# Side-chain swaps in a minibinder against a polymerase beta nucleotidyltransferase domain-containing protein

Target sequence: MNTTKHSLKLSQKEAVVKKISSYLHGECDEITAAYLFGSFVTEDSFADIDLGIITNVEPESSLNYELNLESKLERVIKYPMDIRIINRAPLSFCQSVIRNGRIVVDRDPNMRADFEGLILKKYFDFAPFHRRYLQEVINAPI

Starting minibinder, 67 residues: SEVERLRAQLKGIAAEIAYREANAESDRRRRDYRSLLDAVRENAKRFKTPAELSRLAPKARRQMADI

This is the structural model for those sequences.
Amino acid sequence: MNTTKHSLKLSQKEAVVKKISSYLHGECDEITAAYLFGSFVTEDSFADIDLGIITNVEPESSLNYELNLESKLERVIKYPMDIRIINRAPLSFCQSVIRNGRIVVDRDPNMRADFEGLILKKYFDFAPFHRRYLQEVINAPI
Amino acid sequence: SEVERLRAQLKGIAAEIAYREANAESDRRRRDYRSLLDAVRENAKRFKTPAELSRLAPKARRQMADI
């Protein structure tokens, strides 16, 4: 089906981001980290708002969890969302979200750092060239 | 109709999930496919509009791949 495109000014996008962050902080204690990504973040127009979430419990059904949260948030922000639990998503997808995403919930920074570090290690373990890159990133001065 | 087309698509996806459940390499994967299958069937029955139904297929395929 043809998907409606939206175009927002930066200030309007920031207002939407604030609504998303506030809802997640107020209503979703189980979400320990959340990243906005995709065209909403990187481009002038977007069809939906992509959100990657890390939860501290595994729901019985990830499909039902995502659908319910999408429904609730869409009522608040008035834009379609595509929400994905990334706890067990494919490695390359998680790496892309971590690399290119904008953090909007960070309840447990140590857990998030551990998750991101694990994804980076696993992503680069299959390529010796990438393993050297990972060492440079991990060992860089803070 | 559009609803009939979307329900047929979801039946096909449900059949693929059932096939993967039957051939799952581990009990964890088998449980995950069963849970996804049940969720797809329940939501396909519950959702009535093309807008609602059209969201299920991409999410189901993505979840299938994650497993």

The site on the target, a polymerase beta nucleotidyltransferase domain-containing protein, centred on a helix bearing hydrophobic Leu63 and Leu67 beside acidic Glu66, Glu70 and Glu74. A strand supplied Asp82 and Arg84, and loops added Glu58 and Arg88. The binder met this surface mainly with its second and third helices. All structures and binding changes described here were computed, and none was observed experimentally.

## 1. p.Arg28Glu, p.Ala39Asn and p.Arg62Trp

With p.Arg28Glu, p.Ala39Asn and p.Arg62Trp made together, binding was predicted to be far poorer than for the starting design. Binder position 28 lost its salt bridge to target Glu58, and position 39 exchanged packing on target Leu63 for a hydrogen bond to Ser61. Binder Trp62 lay against target Arg84, Ala89, Pro90 and Phe93 but lacked arginine's salt bridge to Asp82. The three effects could not be separated.

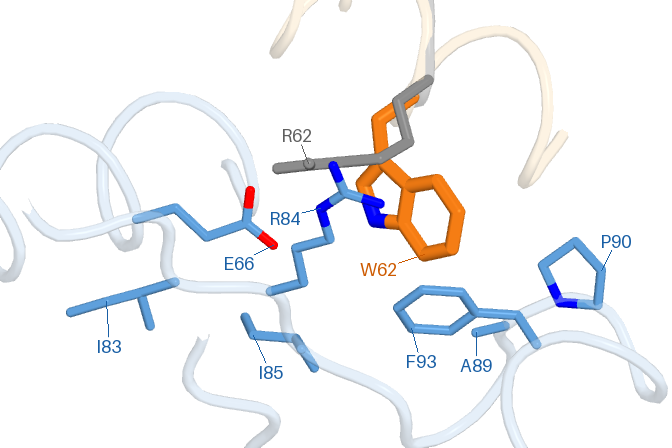
The p.Arg62Trp swap, with the old side chain in gray, the new in orange, and target residues including Arg84, Pro90 and Phe93 in blue. Only one of the repeated predictions is pictured each time, with dashes for its possible hydrogen bonds; some don't hold up in repeat predictions, and the text doesn't count them.

## 2. p.Arg62Trp

The predicted outcome for p.Arg62Trp alone, against the starting design, was a large loss. Binder Arg62 had paired with target Asp82 and rested on Arg84, whereas the variant could not be placed reliably on the target. Lost charge or the bulky ring may have been responsible.

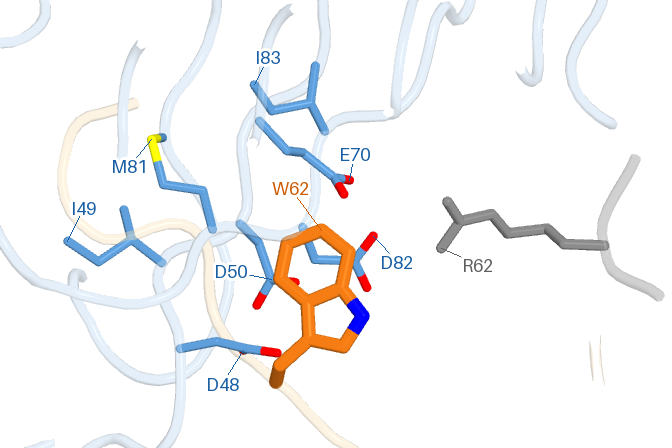
The p.Arg62Trp variant laid onto the earlier design's pose, near target Asp50, Glu70 and Asp82.

## 3. p.Arg55Lys

Predicted affinity for the p.Arg55Lys variant went up, and it became the current lead. In the binder's third helix, lysine kept arginine's salt bridges to target Glu70 and Glu74 but dropped a hydrogen bond to the Met81 backbone. Both cations complemented this acidic patch, and the contacts did not explain lysine's advantage.

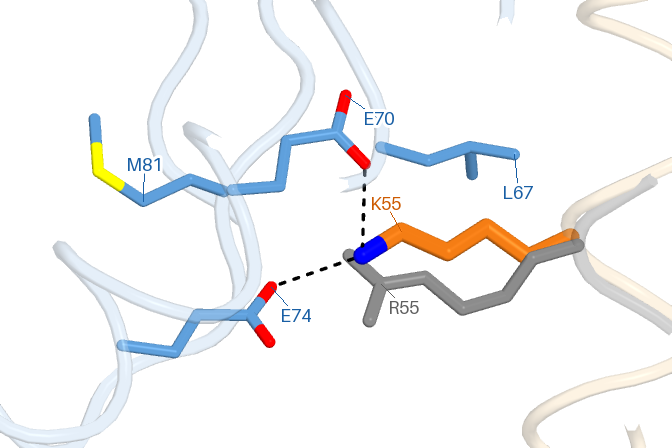
The p.Arg55Lys swap beside target Leu67, Glu70, Glu74 and Met81.

## 4. p.Leu36Pro

Introducing p.Leu36Pro into the current lead sharply lowered its predicted affinity. Binder Leu36 had packed against target Leu63, and no dependable binding arrangement emerged with proline. Because proline lacks the amide hydrogen needed for helical hydrogen bonding, it probably distorted the second helix as well as removing a hydrophobic contact.

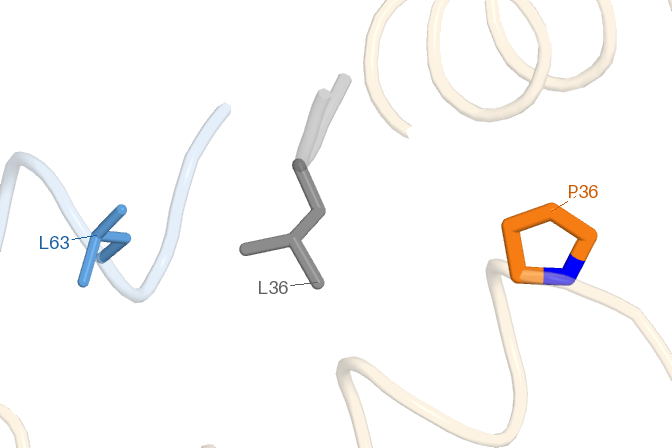
The p.Leu36Pro variant superimposed on the earlier design's pose, with target Leu63.

## 5. p.Lys59Asn

With p.Lys59Asn, binding was expected to be much poorer. Binder Lys59, in the third helix, had lain along target Leu63 and Leu67, formed salt bridges with Glu66, Glu70 and Asp82, and hydrogen-bonded to the Ile83 backbone. The variant's placement was uncertain. Short, neutral asparagine presumably could neither span the leucines nor balance the acidic cluster.

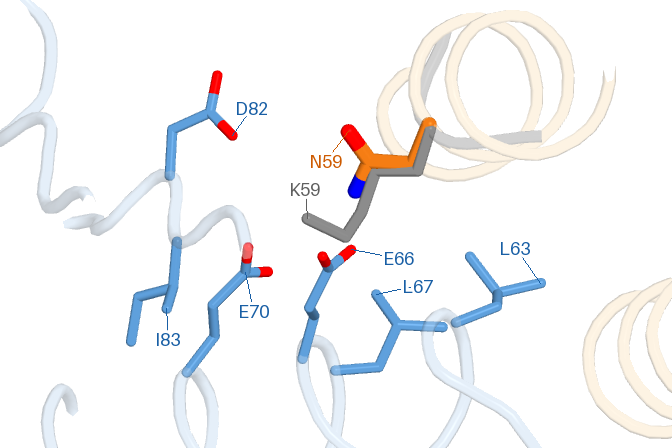
The p.Lys59Asn swap among target Leu63, Glu66, Leu67, Glu70, Asp82 and Ile83.

## 6. p.Arg62Gln

The computed outcome for p.Arg62Gln, relative to the current lead, was a loss. Binder Gln62 still rested on target Arg84 and removed the close approach of like charges, but it gave up the salt bridge to Asp82. That attraction apparently outweighed any repulsion between the arginines.

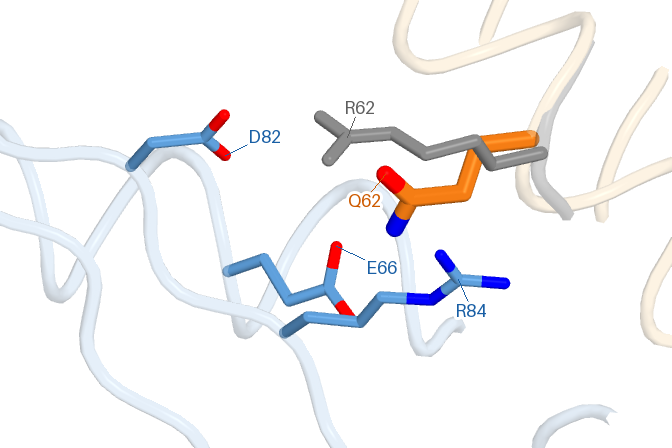
The p.Arg62Gln swap with target Glu66, Asp82 and Arg84.

## 7. p.Gln63His

Predicted affinity for the p.Gln63His variant rose, and the swap joined p.Arg55Lys in the current lead. Like glutamine, binder His63 in the third helix touched target Ser62 and Leu63 and hydrogen-bonded to Glu66. The less flexible histidine may have held this geometry more readily, although the unchanged contacts could not establish that.

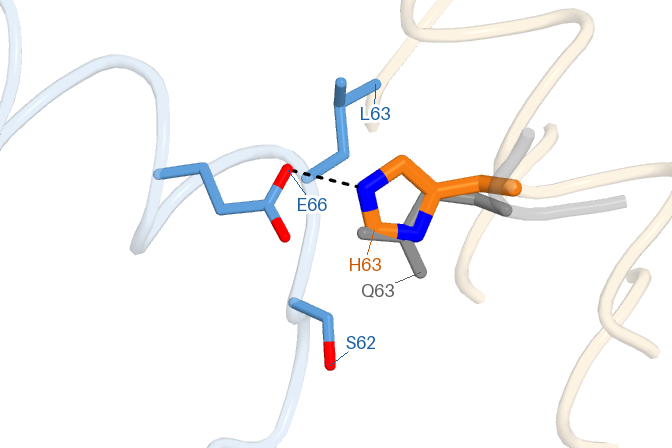
The p.Gln63His swap beside target Ser62, Leu63 and Glu66.

## 8. p.Asn43Thr, p.Lys55Tyr and p.Arg62Gln

Introducing p.Asn43Thr, p.Lys55Tyr and p.Arg62Gln greatly lowered modelled affinity. Binder position 43 lost its hydrogen bond to target Asn64. Binder Tyr55 hydrogen-bonded to target Glu70 and Asp82, and binder Gln62 to target Arg84, but both positions lost their salt bridges. The binder also shifted, and its Phe47, Leu56 and Lys59 ceased packing against target Leu67, Leu63 and Glu70, respectively. Only p.Arg62Gln had been shown to be unfavorable alone.

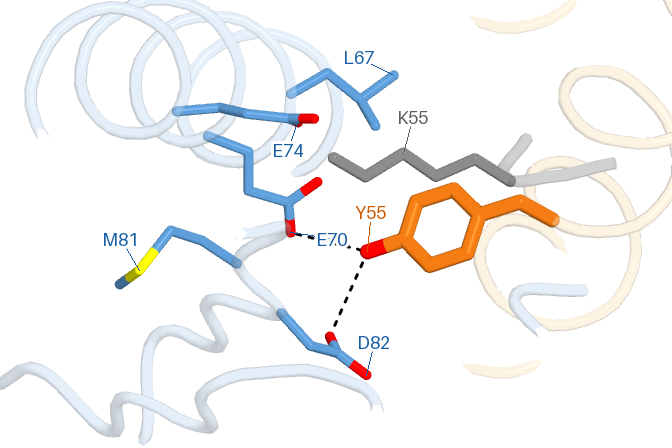
The p.Lys55Tyr swap with target Leu67, Glu70, Glu74, Met81 and Asp82.

## 9. p.Arg41Glu

With p.Arg41Glu, binding was predicted to be comparable, and the current lead was retained. Neither side chain at this position in the binder's second helix made lasting contact with the target, which probably explained why a charge reversal was tolerated.

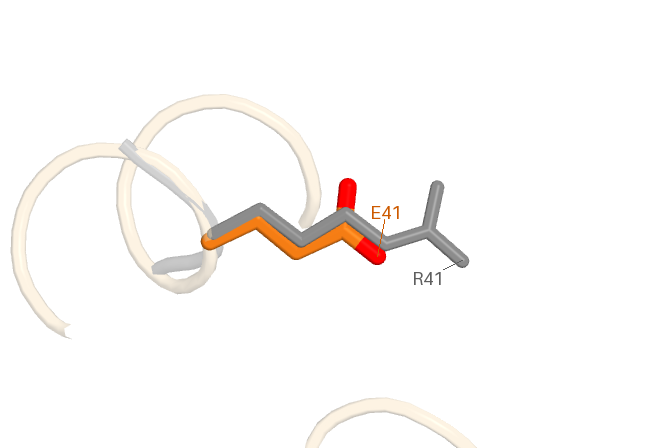
The p.Arg41Glu swap, with no target residue near enough to draw.

## 10. p.Lys55Leu

The predicted outcome for p.Lys55Leu, compared with the current lead, was a loss. Binder Leu55 packed against target Leu67 but forfeited the salt bridges to Glu70 and Glu74. Binder Ser54 gained a hydrogen bond to the target Met1 backbone, while binder Phe47 and Leu56 left the target leucines. Hydrophobic contact seemed a poor substitute for positive charge here.

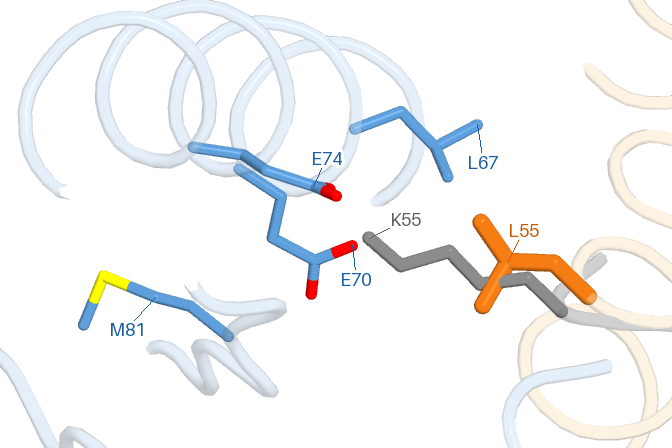
The p.Lys55Leu swap near target Leu67, Glu70, Glu74 and Met81.

## 11. p.Arg46Lys, p.Phe47Glu and p.Lys59Ile

Predicted affinity for the variant with p.Arg46Lys, p.Phe47Glu and p.Lys59Ile fell steeply. Binder position 46 stayed off the interface, and loop position 47 lost its contact with target Leu67. Binder Ile59 retained only packing on target Leu63, without lysine's salt bridges or backbone hydrogen bond. A new salt bridge from binder Arg62 to target Glu66 did not compensate. Losing Lys59 was a plausible contributor, given variant 5, but was not isolated here.

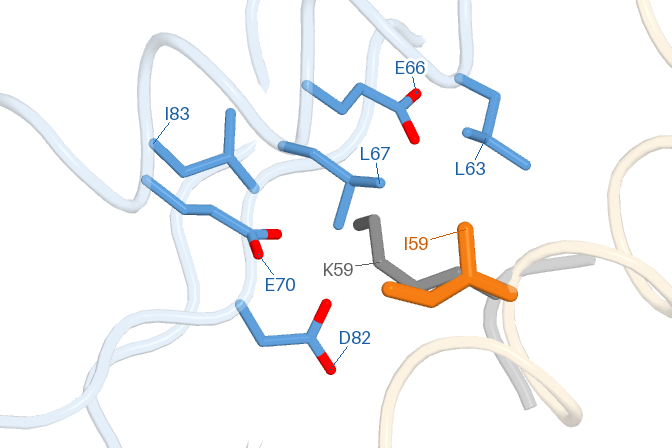
The p.Lys59Ile swap among target Leu63, Glu66, Glu70 and Asp82.

## 12. p.Ala39Leu

Introducing p.Ala39Leu markedly lowered predicted affinity. Alanine in the binder's second helix had sat against target Leu63, whereas leucine only grazed Ser61, Leu63 and Asn64. Binder Leu36 and Leu56 also lost target Leu63, and binder Arg28 lost its salt bridge to target Glu58. The larger side chain probably wedged apart closely fitted surfaces.

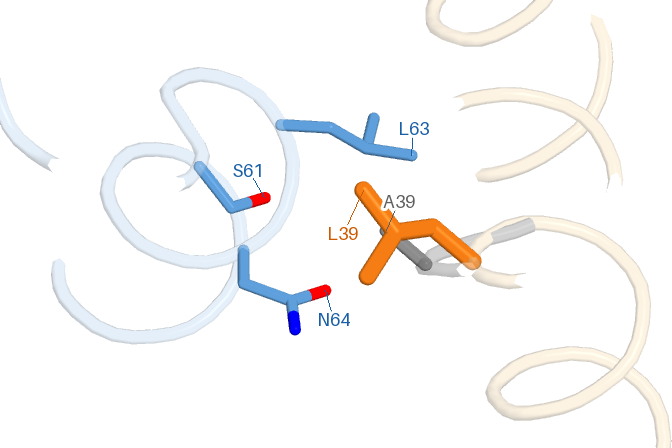
The p.Ala39Leu swap beside target Ser61, Leu63 and Asn64.

## 13. p.Ala39Gln

With p.Ala39Gln, binding was expected to be poorer. Binder Gln39 contacted target Ser61, Leu63 and Asn64 and hydrogen-bonded to the backbone of the latter two. Binder Asn43 and Ser54 gained packing on target Leu67 and Met1, respectively, but binder Arg28 again parted from target Glu58. Flexible, polar glutamine seemed easier to accommodate than leucine, yet its added contacts did not match the benefit of alanine.

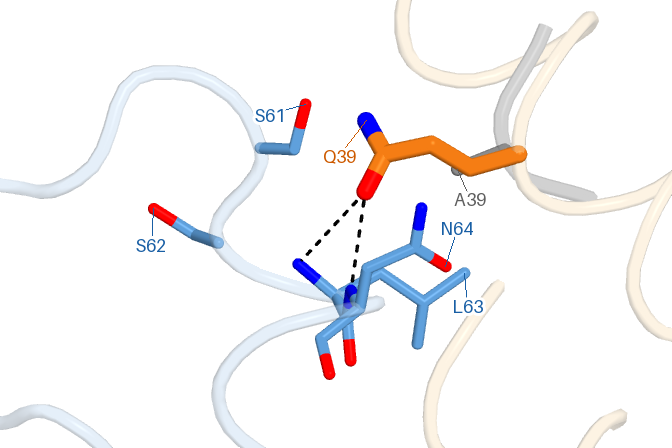
The p.Ala39Gln swap with target Ser61, Ser62, Leu63 and Asn64.

## 14. p.Leu36Met

The modelled outcome for p.Leu36Met, against the current lead, was a loss. Methionine only brushed target Leu63, where leucine had packed. Binder Leu56 also lost that residue, although binder Asn43 gained contact with target Leu67. Leucine's branched shape therefore appeared to matter in addition to its hydrophobicity.

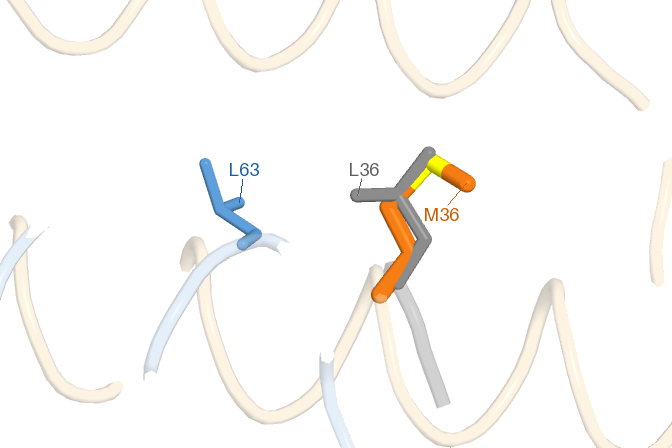
The p.Leu36Met swap next to target Leu63.

## 15. p.His63Leu

Predicted affinity for the p.His63Leu variant went down. The binder's new leucine preserved packing against target Ser62 and Leu63 but could not hydrogen-bond to Glu66. Both glutamine and histidine had made that bond, suggesting that a donor suited this position beside the target carboxylate.

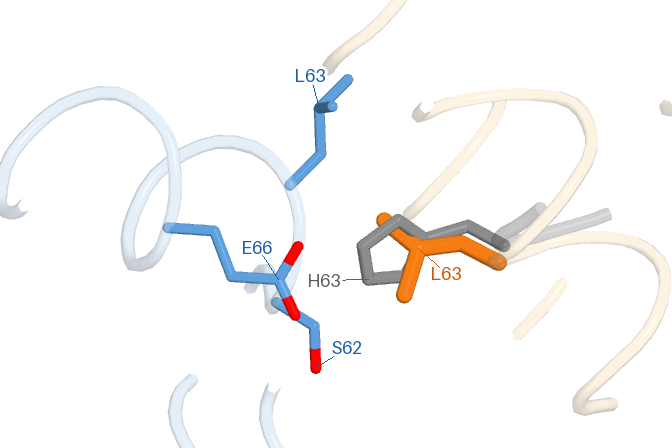
The p.His63Leu swap beside target Ser62, Leu63 and Glu66.

## 16. p.Arg28Glu, p.Arg46Lys and p.Ala60Pro

Introducing p.Arg28Glu, p.Arg46Lys and p.Ala60Pro severely lowered computed affinity, and no reliable complex was obtained. In the binder, Arg28 had paired with target Glu58, Arg46 had made no persistent contact, and Ala60 had lightly touched target Leu63. Repulsion between glutamates or a proline kink in the third helix could have contributed, but neither was tested alone.

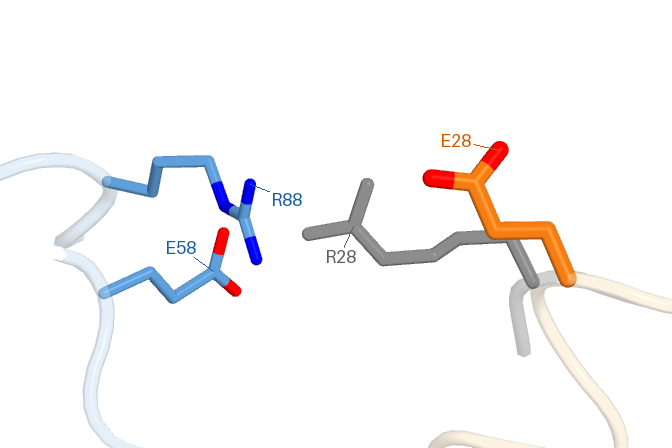
The p.Arg28Glu swap, with the variant laid onto the earlier design's pose, near target Glu58 and Arg88.

## 17. p.Glu42Ala, p.Ala44Ser and p.Pro58Thr

With p.Glu42Ala, p.Ala44Ser and p.Pro58Thr, binding was predicted to be better, and all three entered the current lead. None of these positions steadily touched the target before or after. Elsewhere, binder Lys55 gained packing on target Leu67, while binder Leu56 lost target Leu63. Removing proline may have regularized the third helix, but the contacts gave no clear explanation and no single swap could be credited.

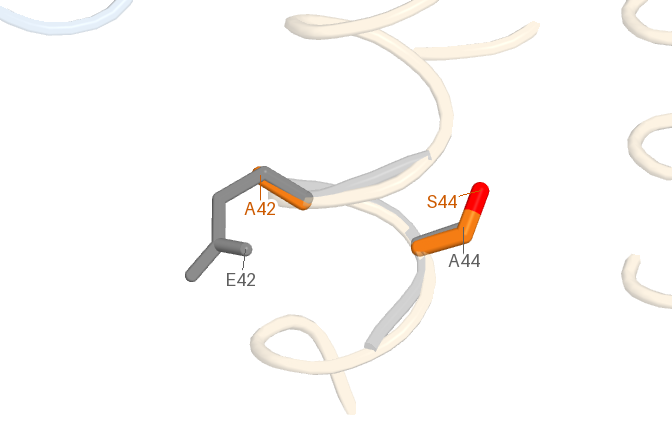
The p.Glu42Ala and p.Ala44Ser swaps, with no target residue close enough to draw.

## 18. p.Leu36Met, p.Lys59Phe and p.Asp66Ser

The predicted outcome for p.Leu36Met, p.Lys59Phe and p.Asp66Ser, relative to the current lead, was a large loss. The variant had no trustworthy bound position. Phenylalanine could not reproduce the salt bridges of binder Lys59, and serine lacked the charge with which binder Asp66 had engaged target Arg84. Methionine at binder position 36 had already been unfavorable alone, so all three swaps may have contributed.

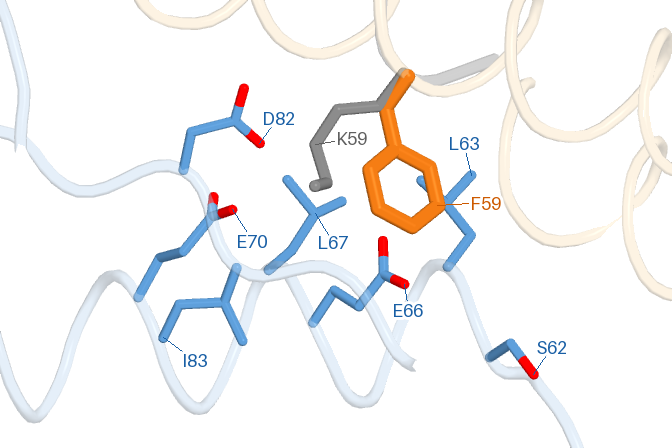
The p.Lys59Phe swap, with the variant superimposed on the earlier design's pose, among target Leu63, Glu66, Glu70 and Asp82.

## The resulting design and the target's preferences

The best design was variant 17, which carried p.Glu42Ala, p.Ala44Ser, p.Arg55Lys, p.Pro58Thr and p.Gln63His. It was predicted to bind far better than the starting design, and its interface was modelled with confidence.

Final sequence: SEVERLRAQLKGIAAEIAYREANAESDRRRRDYRSLLDAVRANSKRFKTPAELSKLATKARRHMADI

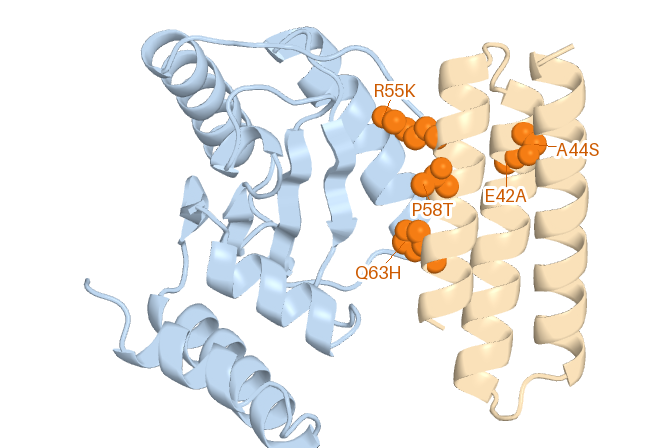
The whole final complex, with the target in pale blue, the binder in pale orange, and side chains that differ from the start as orange spheres.

The predictions favored positive charges along the binder's third helix, facing the target's acidic patch. Binder Lys59 reached across the target leucines to Glu66, Glu70 and Asp82, and binder Arg62 also paired with target Asp82. Position 55 did best as lysine, opposite target Glu70 and Glu74, and position 63 as histidine, hydrogen-bonded to target Glu66. On the binder's second helix, branched Leu36 and small Ala39 gave the preferred fit around target Leu63.

Around this core, the best model retained salt bridges from binder Arg28, Asp32 and Asp66 to target Glu58, Arg88 and Arg84, respectively. It also kept binder Asn43 on target Asn64 and binder Phe47 on target Leu67, although none of these positions was varied alone. The predictions argued against removing the third helix's interface cations, enlarging Ala39, giving up the hydrogen bond at binder position 63, or placing proline in the contacting helices.